Designing a minibinder against a bacteriophage protein

Our target is a bacteriophage protein from Alcaligenaceae.

Target sequence: MSNPFRQARREKRRNKPYRPRAVHTPMLVATDLVLRPLEQIIDQLERDGTVTTDAKGYAVFQAGDGQWYPSDEAIEGVIWHFEMFCTRHGRELPLDGLRELHIALHYIKPVMESTVVKLKDAMPVLRRAMAMADPDDQLDLLQQTRIKAEMEARA

Starting minibinder: MEELRRENEAAFREAMREVRGKLEEYERELERFGLGEALREVREKLDEIEEEAKRIDPDSPDGIRARNRLVNEAQRAVRKLVRRLERARR

Predicted complex (target, then binder):
């Protein structure tokens, strides 16, 4: 599946209608759609010491549709998703590592070891939060994140 | 610009300072558990990484990627050594 946050930015020329539907996605599947790209990036950092980059040095990842997307924008979308979740439900989640990762990828800076540790510690907490969340709420949050990404891309 | 170059160089130095600080944190235990030679080997690798980084253009896309790769090499070397210590302590 394409990265919903980047897809809005990349498809200005061919702007497909986004139509939210009452689709019940299993919570485990929804968790994988949001968190799998992040887990792949973390695994890549630990294994290879780097992430895949484009010719300019910006990090990219390959989505389920086979297309390449900017990793920093995907991480930003994940942050927006969880921030909206936290605000909506009055909760706190450990997002500092995600914010650090986003900044490092966006500005092509080294990813600090402390950032990787924070990310690894946060992942079980984030995964549990998504697995316990109401499925309809998760789909609505994904819609709101996509709308936010489209509005940012039009600016 | 000179300001952006200083920021990139500062980011590299900060990352390497963190890596060396982690080694310093475990130094006594590494020596105690028979990993003193491995510690010295990792320190030599970190010195080589810092010297190599000086020869790489910090402002070009290729140079930025290469210097980031060097930081990750340093982080991996220390991570492996700490895992060896953790196994030795058990």
């Amino acid at each position: 599946m394409s990265n919903p946050f980047r897809q809005a930015r990349r498809e200005k020329r061919r702007n497909k209608p986004y139509r939210p539907r009452a689709v019940h996605t299993p919570m485990l599947v929804a968790t994988d759609l949001v968190l799998r790209p992040l887990e792949q990036i973390i695994d890549q950092l630990e294994r290879d010491g780097t992430v895949t980059t484009d010719a300019k040095g910006y990090a990219v990842f390959q989505a389920g549709d086979g297309q390449w997307y900017p990793s920093d924008e995907a991480i930003e979308g994940v942050i927006w998703h969880f921030e909206m979740f936290c605000t909506r439900h009055g909760r706190e989640l450990p997002l500092d590592g995600l914010r650090e990762l986003h900044i490092a990828l966006h500005y092509i800076k080294p990813v600090m070891e402390s950032t990787v540790v924070k990310l690894k510690d946060a992942m079980p907490v984030l995964r549990r939060a998504m697995a316990m969340a109401d499925p309809d709420d998760q789909l609505d949050l994904l819609q709101q994140t996509r709308i936010k990404a489209e509005m940012e891309a039009r600016a | 610009m000179e300001e952006l170059r200083r920021e990139n160089e500062a980011a590299f130095r900060e990352a390497m300072r963190e890596v060396r600080g982690k080694l310093e944190e475990y130094e006594r235990e590494l020596e105690r558990f028979g990993l003193g030679e491995a510690l010295r080997e990792v320190r030599e690798k970190l010195d080589e990484i810092e010297e190599e980084a000086k020869r790489i253009d910090p402002d070009s896309p290729d140079g930025i990627r290469a210097r980031n790769r060097l930081v990750n090499e340093a982080q991996r070397a220390v991570r492996k050594l700490v895992r060896r210590l953790e196994r030795a302590r058990r």

The structures and the changes in binding are all computational predictions, and none has been measured.

We begin with p.Arg69Lys, in the binder's third helix, and the modelled interface is essentially unchanged. The arginine only grazes the target's Thr50, and the lysine finds no steady partner, so there is apparently little to lose. The starting design remains our baseline.

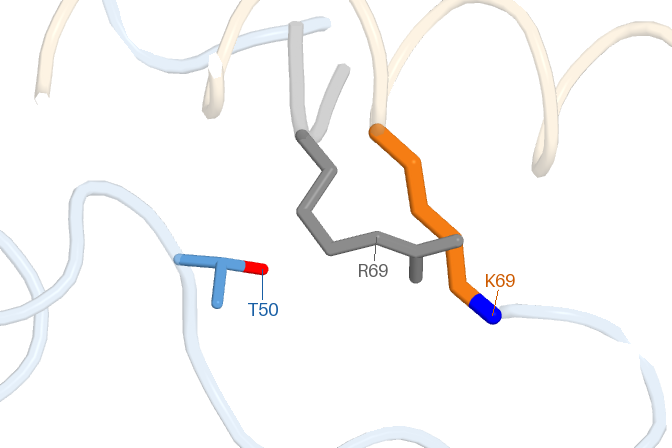
The change p.Arg69Lys near the target's Thr50, with the old side chain gray, the new one orange and target residues blue. Dashes in these pictures mark polar contacts in a single prediction; some don't hold up in repeat predictions, and the text doesn't count them.

Next door, p.Asn68Lys underperforms in silico. The asparagine rests against the target's Pro110, and with lysine the model cannot place the binder reliably. A charged tip may be unwelcome beside a nonpolar proline ring.

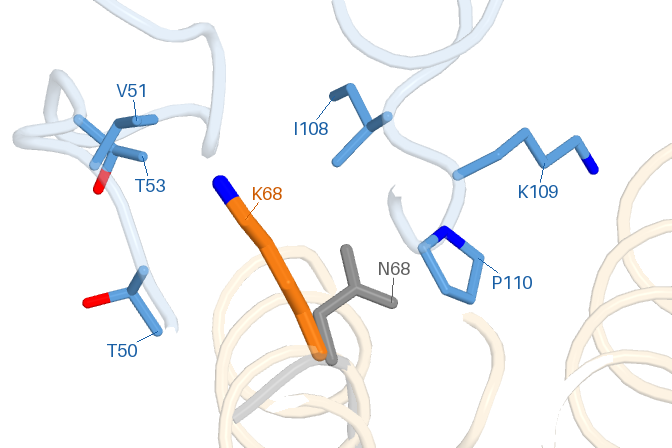
The p.Asn68Lys variant laid onto the baseline pose, with target Thr50, Ile108 and Pro110.

With p.Asn68Gly, the design is less likely to bind, by the model. Glycine has no side chain to lay against the target's Pro110, and it tends to loosen helices. Either could explain why no dependable pose emerges. We keep the asparagine.

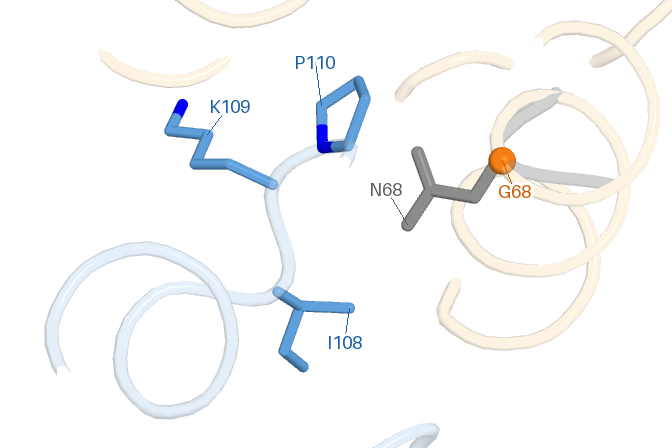
The p.Asn68Gly variant laid onto the baseline pose, with target Ile108, Lys109 and Pro110.

Moving to the first helix, we try p.Glu18Ala/p.Lys22Gly, and the modelled interface deteriorates. The binder's Glu18 lies along target residues Met112 to Ser114, hydrogen bonding to the backbone there and to the serine, while its Lys22 forms a salt bridge with the target's Glu113. Alanine and glycine can supply none of these side-chain bonds. The pose becomes uncertain, though we cannot apportion the loss between the changes.

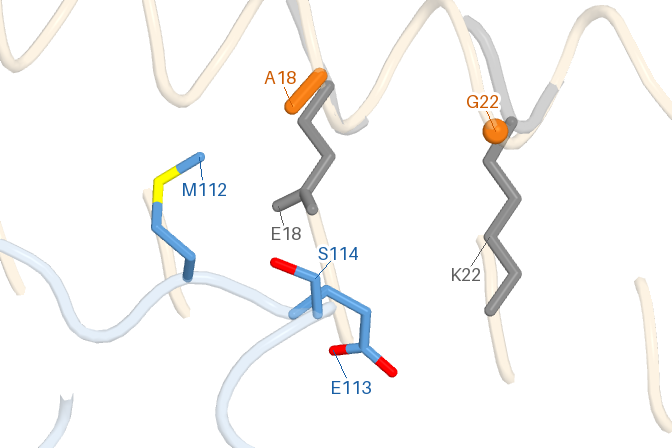
The p.Glu18Ala/p.Lys22Gly variant laid onto the baseline pose, with target Met112, Glu113 and Ser114.

The next step, p.Ala15Tyr, underperforms the baseline in silico. The small alanine sits directly against the target's Pro110. With tyrosine there is no trustworthy pose, which suggests too little room for a ring.

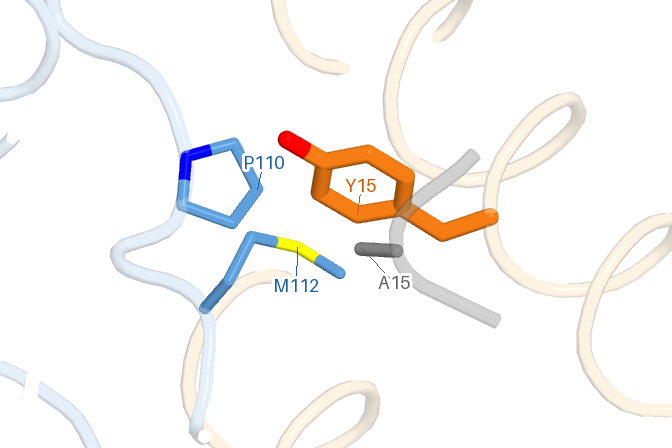
The change p.Ala15Tyr beside target Pro110 and Met112.

Back in the third helix, p.Arg65Tyr/p.Asn68Gly makes binding less likely, by the model. The binder's Arg65 hydrogen bonds to the backbone of target Asp54 and Ala55 and leans on Gly57, and its Asn68 touches the target's Pro110. The variant has no settled pose. Since the glycine was harmful alone, we learn little about the tyrosine.

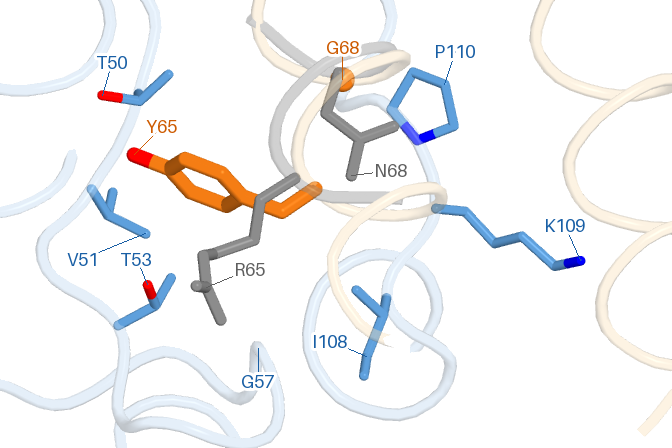
The p.Arg65Tyr/p.Asn68Gly variant laid onto the baseline pose, with target Thr53, Gly57 and Pro110.

The modelled interface also deteriorates with p.Glu18His, which leaves the binder's placement in doubt. Histidine can form hydrogen bonds, but its stiffer ring probably cannot follow the target's Met112 to Ser114 stretch as glutamate does. Glu18 stays.

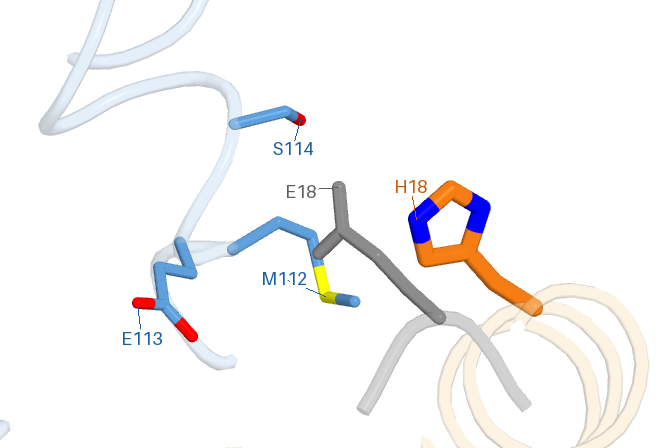
The change p.Glu18His beside target Met112, Glu113 and Ser114.

Now comes p.Ala11Met, which underperforms in silico. The alanine just brushes the target's Lys109 and Pro110, yet methionine leaves no reliable pose. A light contact need not mean spare room, and the longer side chain may crowd this loop.

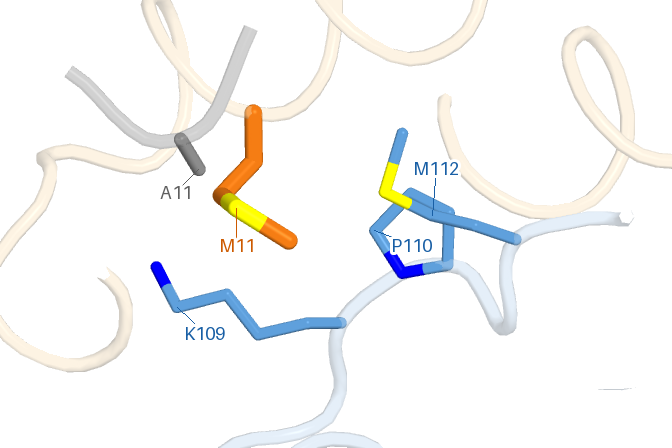
The change p.Ala11Met beside target Lys109, Pro110 and Met112.

A binder carrying p.Gln75Arg is less likely to bind, by the model. The glutamine hydrogen bonds to the backbone of the target's Val111, and with arginine the pose is unresolved. The extra length or the charge may fit poorly here. Our baseline is still the starting design.

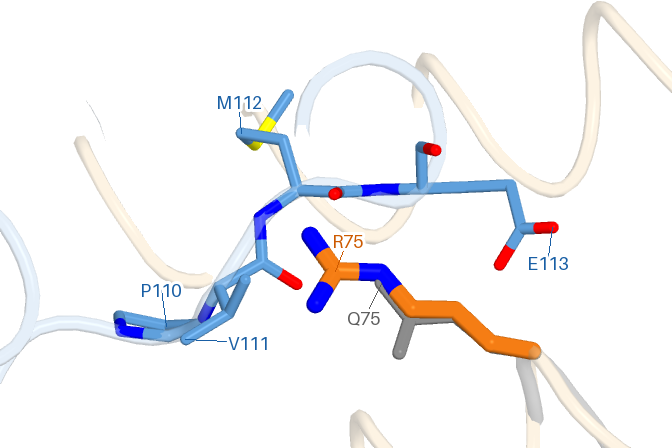
The p.Gln75Arg variant laid onto the baseline pose, with target Pro110 through Glu113.

With p.Asn68Met/p.Asn72Arg, the modelled interface improves, and the binder shifts its pose. Where Asn68 touched only the target's Pro110, methionine spreads across Ile108, Lys109 and Pro110, plausibly because it is flexible and nonpolar. Asn72 touched the target's Gly49 and bonded to its backbone; arginine instead lies along Thr50, Val51 and Thr53.

Elsewhere, the binder's Arg65 gains a hydrogen bond to the target's Lys56 backbone, and its Gln75 gains one to Thr50. There are costs: binder Ile64 leaves target Ile108, and binder Glu18 loses its bonds to Ser114 and sits near the like-charged Glu113. Neither change can take sole credit, and both go into the new baseline.

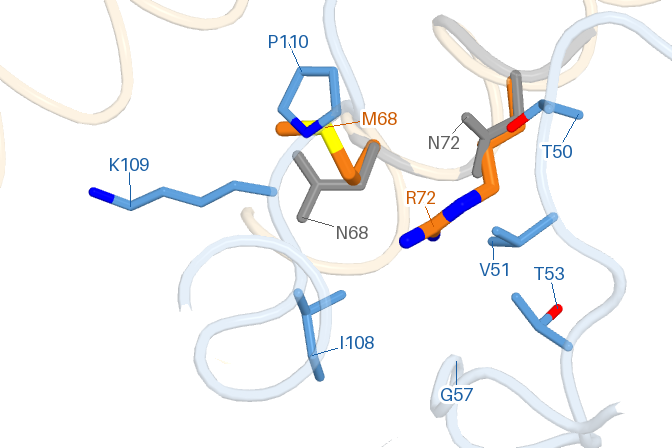
The pair p.Asn68Met/p.Asn72Arg, with the old binder laid onto the new pose, beside target Thr50, Val51, Thr53 and Ile108 through Pro110.

From there, p.Met68Phe/p.Gln75Asn is far less likely to bind, by the model, and yields no credible pose. A rigid ring may not follow the target's Ile108 to Pro110 as methionine does, and the shorter asparagine may fall short of glutamine's hydrogen bonds to target Thr50 and Val111. Either could be responsible, and we keep neither.

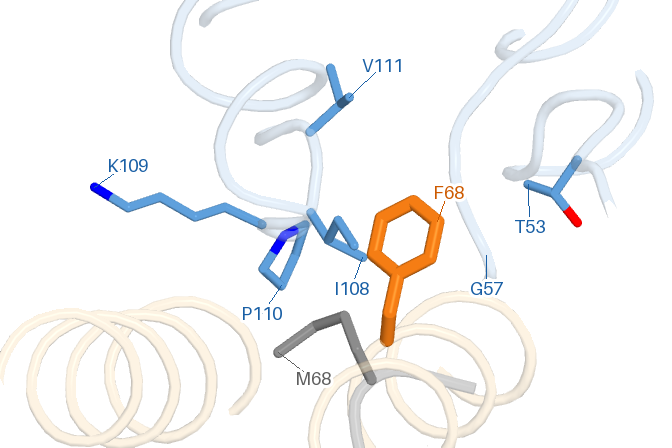
The p.Met68Phe change beside target Ile108 through Val111.

Further along that helix, p.Arg79Tyr outperforms the baseline in silico. Arg79, which began in a salt bridge with the target's Glu113, by now bonds to the Glu46 backbone and touches Asp48 and Gly49. Tyrosine gives up that bond but covers the whole run from Glu46 to Gly49, so a broad ring seems to suit this helix end. The binder's Arg72 and Arg83 gain hydrogen bonds to target Thr50 and the Arg47 backbone, respectively. Its Gln75 picks up the target's Gly49 but loses the Val111 bond. We carry Tyr79 forward.

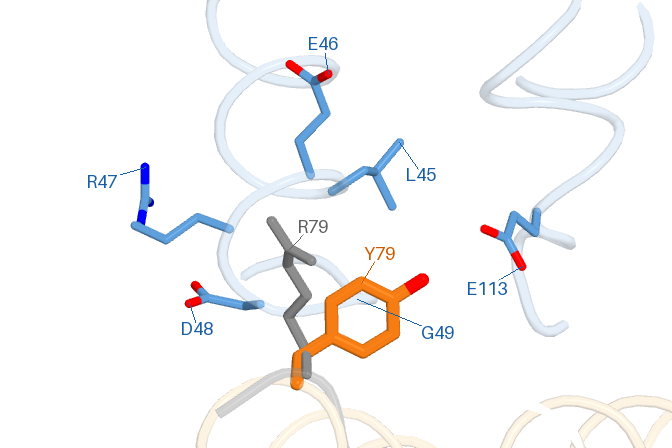
The change p.Arg79Tyr beside target Leu45 through Gly49 and Glu113.

Near the binder's N terminus, we make p.Asn8Tyr, and the modelled interface improves greatly. The asparagine, initially hydrogen bonded to the target's Lys109, hardly reaches it in the current baseline. Tyrosine rests on that lysine and hydrogen bonds to the target's Tyr107 backbone. Lysine has a long hydrocarbon stem that can support a ring, and this pairing of packing with a polar anchor probably explains the gain. The binder's Met68 loses touch with Lys109, and its Arg72 loses the Thr50 bond, but Tyr8 joins the baseline.

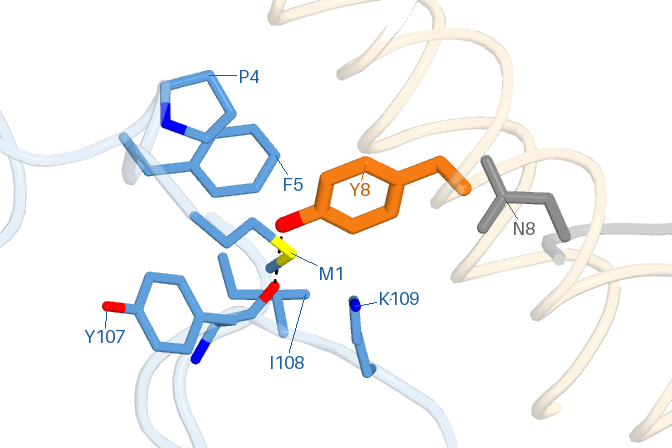
The change p.Asn8Tyr beside target Tyr107, Ile108 and Lys109.

Then p.Tyr8Phe/p.Ala11Phe underperforms in silico by a wide margin. Phe8 still lies on the target's Lys109 but has no hydroxyl for the Tyr107 backbone. Phe11 presses on target Lys109, Pro110 and Met112, where alanine only skimmed Pro110. Meanwhile, binder residues Ala15, Met68 and Arg72 lose their contacts with target Pro110, Ile108 and Thr50, respectively. Arg72 reaches Pro110 and Gln75 regains its Val111 bond, evidently without compensating. Crowding at position 11 would fit our methionine result, but the missing hydroxyl may matter too. The baseline stands.

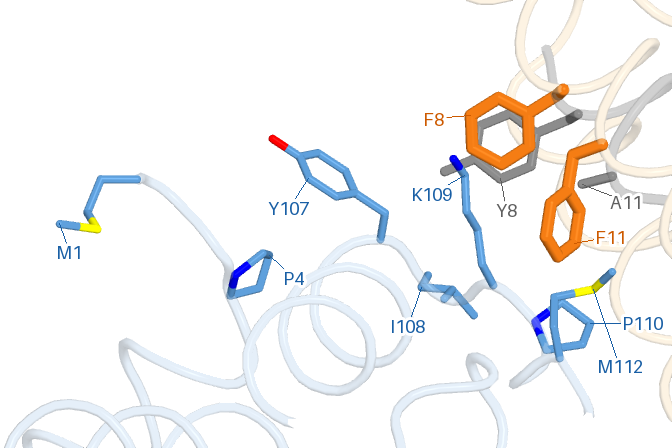
The pair p.Tyr8Phe/p.Ala11Phe beside target Tyr107 through Pro110 and Met112.

With p.Arg17Glu/p.Phe33Tyr, the design is about as likely to bind as the baseline, by the model. Neither position in the first helix has a steady target contact before or after, which may be why even a charge reversal passes unnoticed. We leave both as they were.

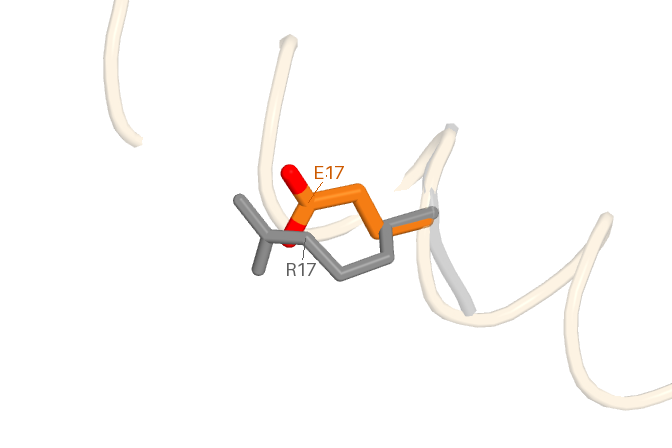
The p.Arg17Glu change, with no target residue close enough to draw.

Our best design therefore carries p.Asn8Tyr/p.Asn68Met/p.Asn72Arg/p.Arg79Tyr. It far outperforms the starting design in silico, and its interface is predicted with confidence.

Final sequence: MEELRREYEAAFREAMREVRGKLEEYERELERFGLGEALREVREKLDEIEEEAKRIDPDSPDGIRARMRLVREAQRAVYKLVRRLERARR

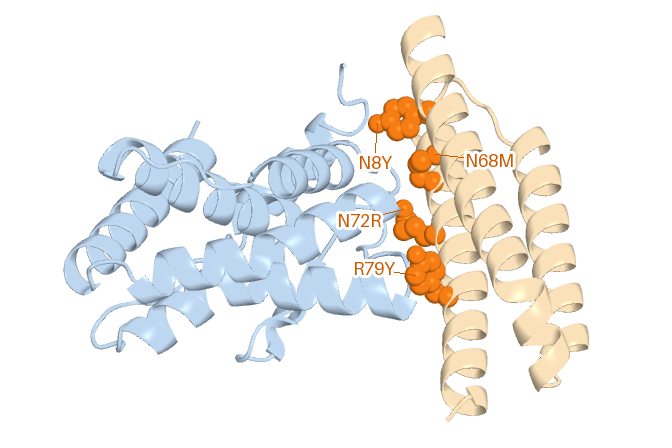
The whole final complex, with the target pale blue, the binder pale orange and the changed side chains as orange spheres.

So what does this target want? Along its Tyr107 to Glu113 stretch, the predictions favor a tyrosine at binder position 8, offering both ring and hydroxyl, and small alanines at 11 and 15. They favor nonpolar cover for the target's Pro110 from binder Met68 and Val71, with the methionine tested only alongside Arg72. They also support keeping binder Glu18, for its bond to the target's Glu113 backbone, and Lys22, for its salt bridge to that residue.

Along the target's Glu46 to Lys56 stretch, the predictions favor a broad tyrosine at binder position 79, a long arginine at 72 and a glutamine at 75 that hydrogen bonds to Thr50. The binder's Arg65, Arg76 and Arg83 add bonds to the target backbone, and Arg83 pairs with the target's Asp48.

In the binder, the predictions argue against bulk at 11 or 15, lysine or glycine at 68, histidine at 18 and arginine at 75. Phenylalanine at 8 or 68 and asparagine at 75 are suspect, though each was tested only in a pair. Changes at positions with little or no target contact can be neutral, as at 17, 33 and 69, but position 11 warns us to check for room first.